The target is the DNA mimic protein DMP19 C-terminal domain-containing protein from Eubacteriales.

Target sequence: MDKKIKAMLDEEWDNEELFYNISDYCIDKEIKDGYEKLDENEKHFFAIGKLLMEVNNGGFDQYFLNTEGEYIRDTLHFLNLIGETEFSKLFSKAVNIFESDKTDDEKDDAFCELDDEFYELESSAYENLYDKCISYIKEQVK

Starting minibinder sequence: LSKIYDGDPNVLMLAFRIKRIVEKQDPADIDPEDLAILAELVEHGRKYYNAGKIKNPGQAERLAALTEIGREYLAQ

Folding the sequences together gives this model.
């Protein structure tokens, strides 16, 4: 595991702070070194970080515009791996819209409904998502 | 410090960084570097909220609330 990530996990930070610092680091590392240089855990935190940042800012429309669907497989895999079943189901619906033959306007309308579901789910499960991500990566250190 | 926010600001990152400073340090004991960072964060948070582009309304309200807390913190 990257030495900076190990050092962050030893900090006296809550799981929200740990998550944002680790995911931000992974996003910066992707910019510098490219996605293929990230290890498996870095790819997981990069993928969830991109999902949260893009969907909260501009919805699934912005998420797919900026990622071009490149991280779909890892995002689904990791959400299922950490037991985020409701986020995984919702993301799968958004992927189906993205991959459909709908027009851009039809996709935008459909994404708006999923955005609202994402925001509601996030508000009800906010700390749980961070806790599950951080619990997972702490188990990888062992 | 200004390089932190040269790109498109993100609502979660702005809110989180403001929250971290104001919750972890008293105004009387704050690290001077963190005080300077907070001033920049509050200004970016205000600009970003006023731009009206944040799609999650709960996160927009969170950013506005934390930005105001940051402003009051700086006034002490």
């Amino acid at each position: 595991m990257d030495k900076k990530i190990k050092a962050m996990l030893d900090e006296e930070w809550d799981n929200e702070e740990l998550f944002y610092n680790i995911s931000d680091y992974c996003i910066d590392k992707e910019i510098k070194d490219g996605y293929e240089k990230l290890d498996e855990n870095e790819k997981h935190f990069f993928a969830i970080g991109k999902l949260l940042m893009e969907v909260n800012n501009g919805g699934f429309d912005q998420y797919f515009l900026n990622t071009e669907g490149e991280y779909i497989r890892d995002t689904l895999h990791f959400l299922n791996l950490i037991g985020e079943t409701e986020f995984s189901k919702l993301f799968s619906k958004a992927v189906n819209i993205f991959e459909s033959d709908k027009t851009d306007d039809e996709k935008d309308d459909a994404f708006c409904e999923l955005d609202d579901e994402f925001y509601e789910l996030e508000s009800s499960a906010y700390e749980n998502l961070y806790d599950k991500c951080i619990s997972y990566i702490k188990e990888q250190v062992k | 410090l200004s390089k932190i926010y040269d790109g498109d600001p993100n609502v979660l990152m702005l809110a989180f960084r403001i929250k971290r400073i104001v919750e972890k340090q008293d105004p009387a004991d704050i690290d001077p570097e963190d005080l300077a960072i907070l001033a920049e964060l509050v200004e970016h948070g205000r600009k970003y909220y006023n731009a009206g582009k944040i799609k999650n309304p709960g996160q927009a309200e969170r950013l506005a609330a934390l930005t105001e807390i940051g402003r009051e913190y700086l006034a002490q």

All structures and binding outcomes here are computed predictions, not measurements.

## Variant 1: Y48L, K55G, E68P

The predicted binding call for Y48L, K55G and E68P is a large loss, with no reliable pose. In the starting design, which remains the parent, binder Tyr48 hydrogen-bonds to target Asn57 and binder Lys55 pairs with target Asp115. Losing these side chains may matter, as may a proline in helix 3, but the effects cannot be separated.

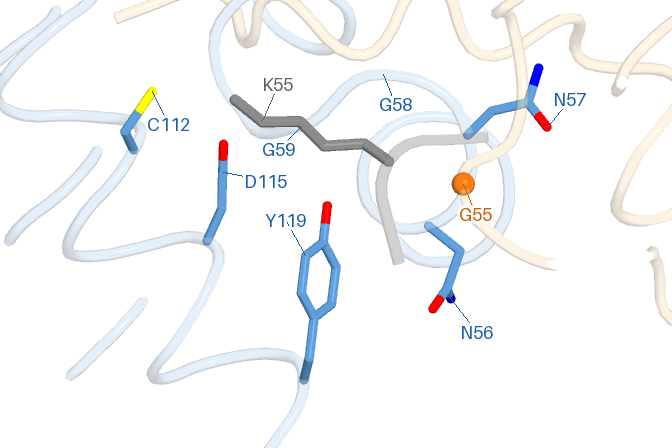
K55G overlaid on the parent's pose near target Asn57, Asp115 and Tyr119, with the old side chain gray, the new orange and target residues blue. These views use one predicted model apiece and draw its polar contacts as dashes; the text goes by what most predictions agree on, which may be fewer bonds.

## Variant 2: Q59M

Once Q59M is introduced, the modelled interaction is about the same. Methionine in helix 3 rests against target Asn56 as glutamine did, suggesting that this contact needs no amide. The parent stays.

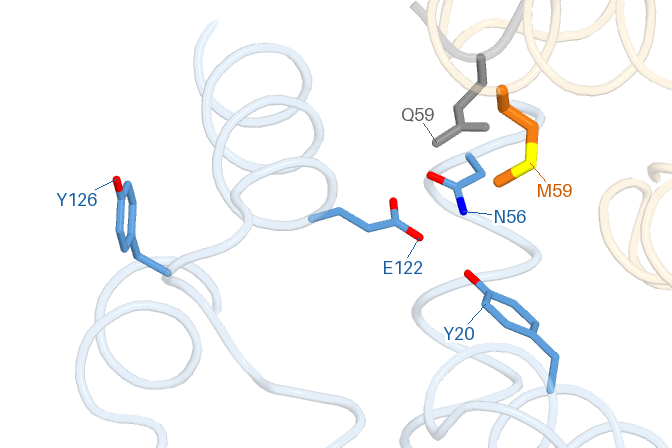
Q59M beside target Asn56.

## Variant 3: I4L, L12V, K47A

For I4L, L12V and K47A, the predicted verdict is favorable, making this the new parent. Only position 12, in helix 1, contacts the target consistently: valine keeps target Tyr20 and Asn56 but gives up Leu52. Binder Val11, Met13 and Arg20 gain contacts with target Asn57, Met53 and Asn21, respectively. A smaller side chain may let the helix settle better, though L12V is not tested alone.

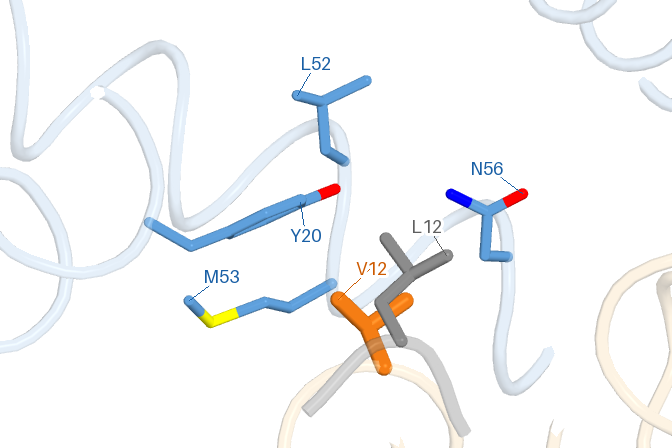
L12V among target Tyr20, Leu52, Met53 and Asn56.

## Variant 4: R20T, K24E, N56M

Modelled with the target, the R20T, K24E, N56M variant appears far weaker and is dropped. It has no dependable pose. The parent's loop residue Asn56 hydrogen-bonds to the target's own Asn56 through backbone and side chain, which methionine cannot fully reproduce. K24E also puts a negative charge where lysine paired with target Glu17.

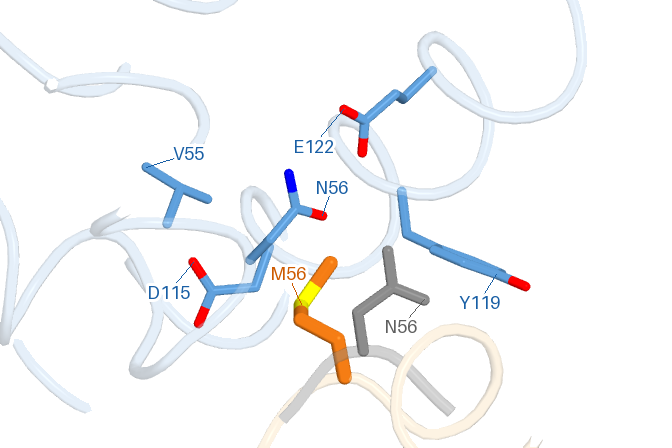
N56M near target Asn56 and Tyr119.

## Variant 5: K19N, Q59E

The computed call for K19N with Q59E is a loss, so the parent stands. Binder Glu59 still touches target Asn56, but binder Asn19 gives up lysine's salt bridge to target Glu17. Although binder Arg20 picks up that partner, making the binder more negative probably suits this acidic surface poorly.

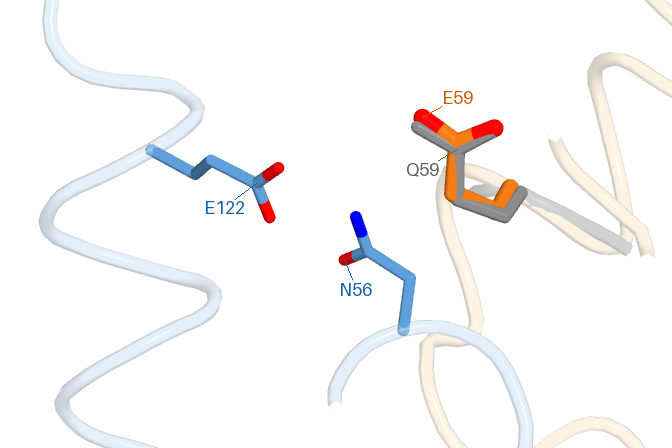
Q59E near target Asn56 and Glu122.

## Variant 6: R20Y, N56L

With R20Y and N56L, the predicted interaction weakens sharply, and neither is kept. No credible pose emerges. Binder Arg20 had hydrogen-bonded to target Asn21, and leucine at 56, though close to asparagine in size, lacks the amide that engaged target Asn56.

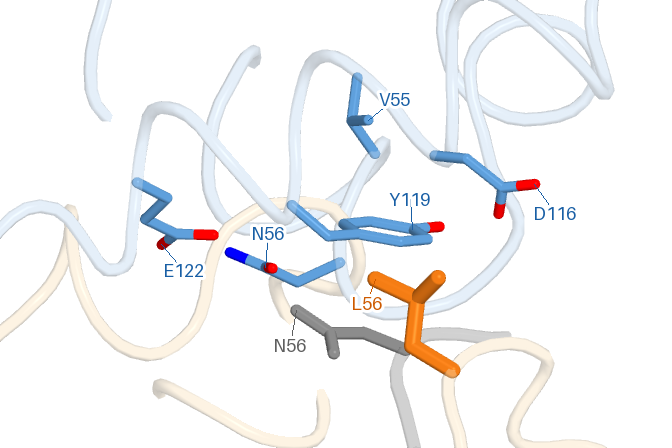
N56L overlaid on the parent's pose near target Asn56 and Tyr119.

## Variant 7: R20N, K55I

Looking at R20N and K55I, the modelled verdict is strongly unfavorable, and the parent is retained. The model cannot place this binder with confidence. Isoleucine offers target Asp115 no polar partner, and its branching may strain the loop, though R20N could also contribute.

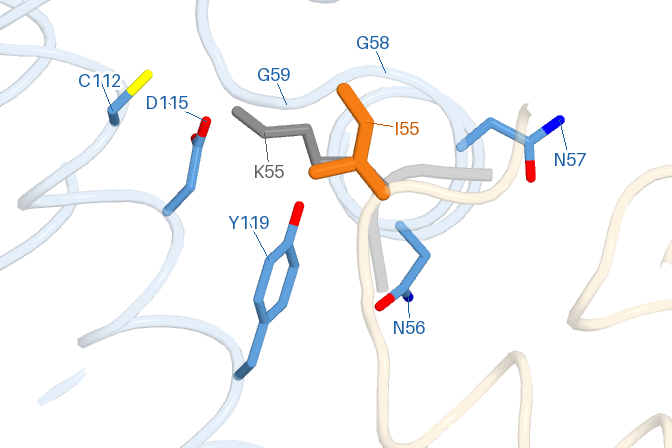
K55I near target Gly58, Asp115 and Tyr119.

## Variant 8: I54K, N56D

The I54K, N56D variant looks much weaker in the prediction, lacks a trustworthy pose and is discarded. Binder Ile54 only grazed the target, so suspicion falls on position 56. Aspartate keeps asparagine's shape but loses its side-chain hydrogen-bond donor and brings negative charge near target Glu122.

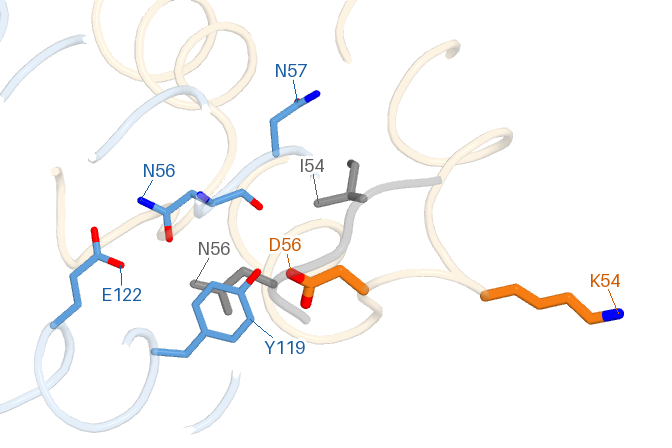
N56D and I54K overlaid on the parent's pose near target Asn56, Asn57 and Glu122.

## Variant 9: K24R, R62K

The predicted call for K24R and R62K is a loss, leaving the parent in place. Binder Lys62 preserves the salt bridge to target Glu16. Binder Arg24, however, only brushes target Trp13 and loses lysine's bridge to Glu17, while binder Val11 loses its backbone hydrogen bond to target Asn57. Charge alone seems insufficient without the right geometry.

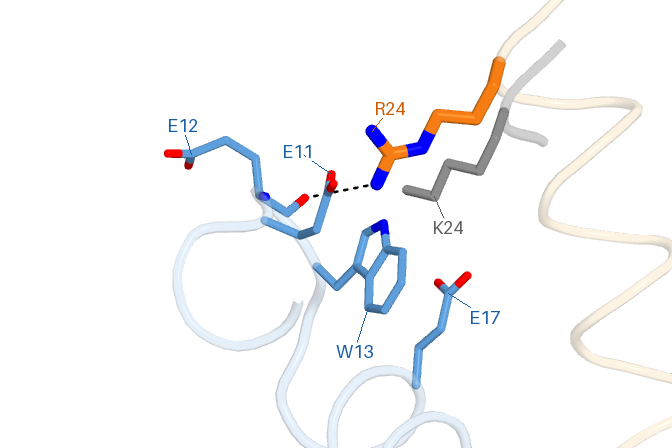
K24R near target Glu12, Trp13 and Glu17.

## Variant 10: N10L, N56W

Once N10L and N56W are introduced, the computed interaction weakens drastically, and both are set aside. No convincing pose remains. Two hydrogen-bonding amides disappear together: binder Asn10 had engaged the backbone of target Met53, and binder Asn56 its target namesake. Tryptophan may also crowd target Tyr119.

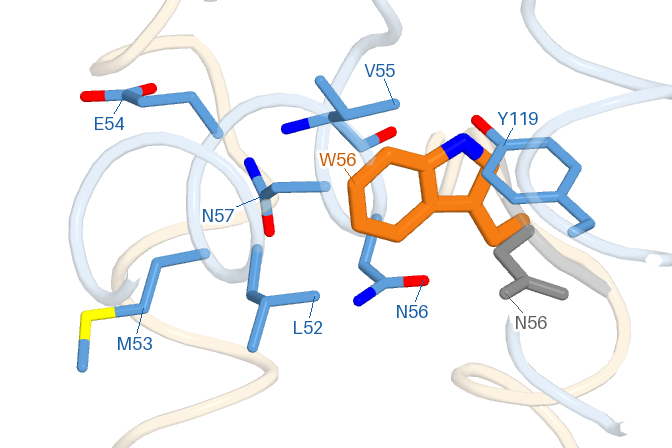
N56W overlaid on the parent's pose near target Asn56 and Tyr119.

## Variant 11: V12W, R20T, N56Q

For V12W, R20T and N56Q, the predicted verdict is heavily unfavorable, so the parent continues. There is no reliable pose to inspect. Tryptophan may not fit where valine met target Tyr20 and Asn56, and glutamine's extra carbon could misplace the amide at binder position 56.

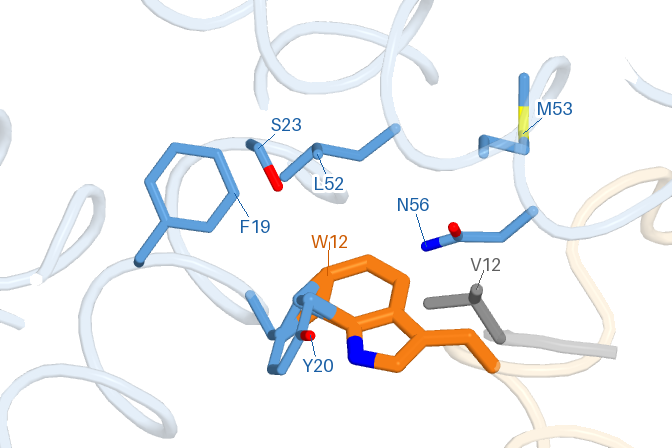
V12W among target Tyr20, Met53 and Asn56.

## Variant 12: F16V

The F16V variant, modelled in the complex, appears to bind more strongly and becomes the parent. In helix 1, phenylalanine lay against target Glu17, Tyr20 and Asn21, whereas valine touches Glu16 and Glu17. Binder Lys19 switches from target Glu17 to Glu16, and binder Arg20 and Lys24 lose polar contacts. This single mutation earns the credit, perhaps because a bulky ring fits poorly here, although the contacts do not clearly explain the gain.

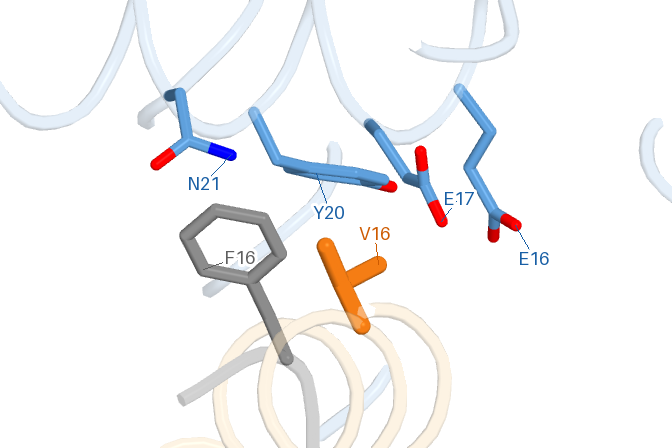
F16V near target Glu16, Glu17, Tyr20 and Asn21.

## Variant 13: P9D, R20M

The computed binding call for P9D and R20M is a gain, and both carry forward. Binder position 9 only skims target Asn57, before and after. Arg20 in the parent touched just target Trp13, while methionine also lies against Glu17 and Asn21. Binder Lys19 and Lys24 recover their salt bridges to target Glu17, so a flexible, neutral neighbor may leave that carboxylate more accessible.

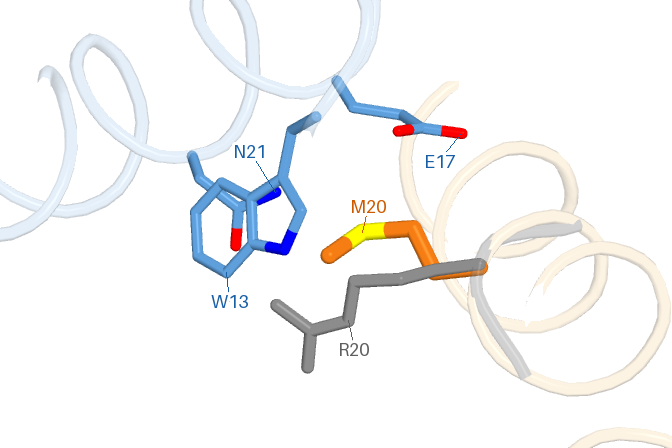
R20M beside target Trp13, Glu17 and Asn21.

## Variant 14: K19R, I54H

With K19R and I54H, the predicted interaction is essentially unaltered, and the parent stays. Arginine reproduces lysine's salt bridges to target Asp14, Glu16 and Glu17, so either base seems to serve. Binder His54 makes no consistent contact, and binder residues 55 and 56 lose backbone hydrogen bonds to the target without evident net cost.

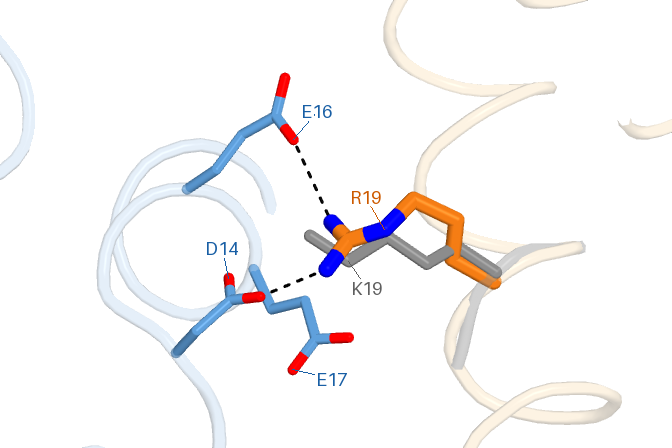
K19R facing target Asp14, Glu16 and Glu17.

## Variant 15: Y48L, K55N

Looking at Y48L and K55N, the modelled verdict is favorable, and this becomes the parent. Leucine in helix 2 gives up tyrosine's hydrogen bond to target Asn57, which is evidently dispensable here. Binder Asn55 keeps the backbone bond to target Asn57, nestles against Gly58 and Gly59, and replaces the salt bridge with hydrogen bonds to Asp115 and Tyr119. That compact polar fit is the likelier source of the gain.

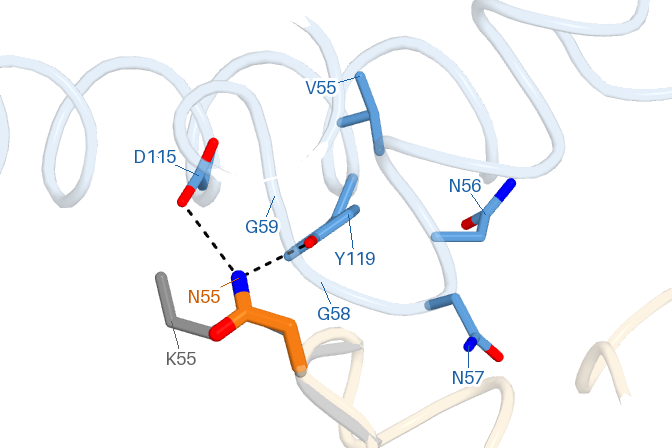
K55N among target Gly58, Gly59, Asp115 and Tyr119.

## Variant 16: K19V, N55G

In the model, the K19V, N55G variant appears a far weaker binder and is not kept. Binder Val19 cannot form lysine's salt bridges, and binder Gly55 makes backbone hydrogen bonds but loses target Asp115 and Tyr119. The pose shifts, and binder Asn10 and Val11 lose their hydrogen bonds to target Met53 and Asn57, plausibly because two separate anchors are weakened at once.

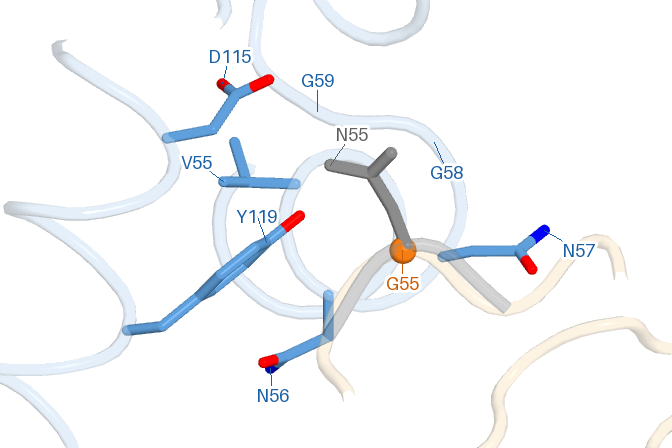
N55G near target Asn56, Asn57, Asp115 and Tyr119.

## The best design and what the target favors

Variant 15 is best overall, with a confidently modelled interface and far better predicted binding than the start. It carries I4L, P9D, L12V, F16V, R20M, K47A, Y48L and K55N.

Final sequence: LSKLYDGDDNVVMLAVRIKMIVEKQDPADIDPEDLAILAELVEHGRALYNAGKINNPGQAERLAALTEIGREYLAQ

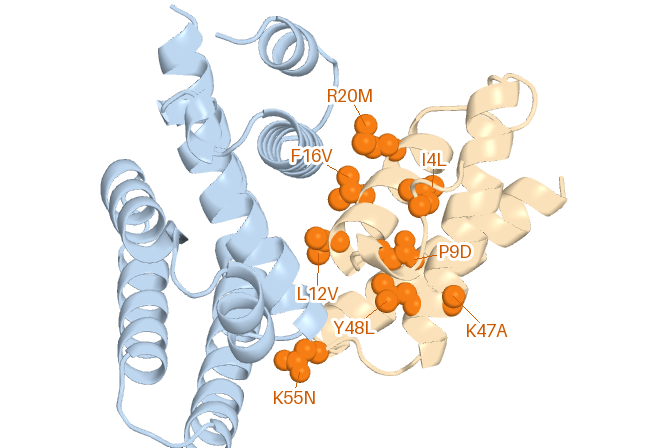
The final complex, with the target pale blue, the binder pale orange and side chains that differ from the start as orange spheres.

The predictions favor compact polar side chains around target Met53 to Gly59. Binder Asn10 and the Val11 backbone hold one side, while binder Asn55 and Asn56 hold the other and reach target Tyr119. Every replacement of binder Asn56 comes with a large predicted loss, as does glycine or isoleucine at 55, though always alongside other mutations.

Along helix 1, the predictions favor modest hydrophobic residues: valines at 12 and 16 and methionine at 13 against target Tyr20, and methionine at 20 against target Trp13. Target Asp14, Glu16 and Glu17 are best met by positive charge, with lysine or arginine at binder position 19, lysine at 24 and a basic residue at 62. The changes to avoid, on this computed evidence, are bulky rings at 12 or 16, removal of those positive charges, and loss of the amides at 10 and 56.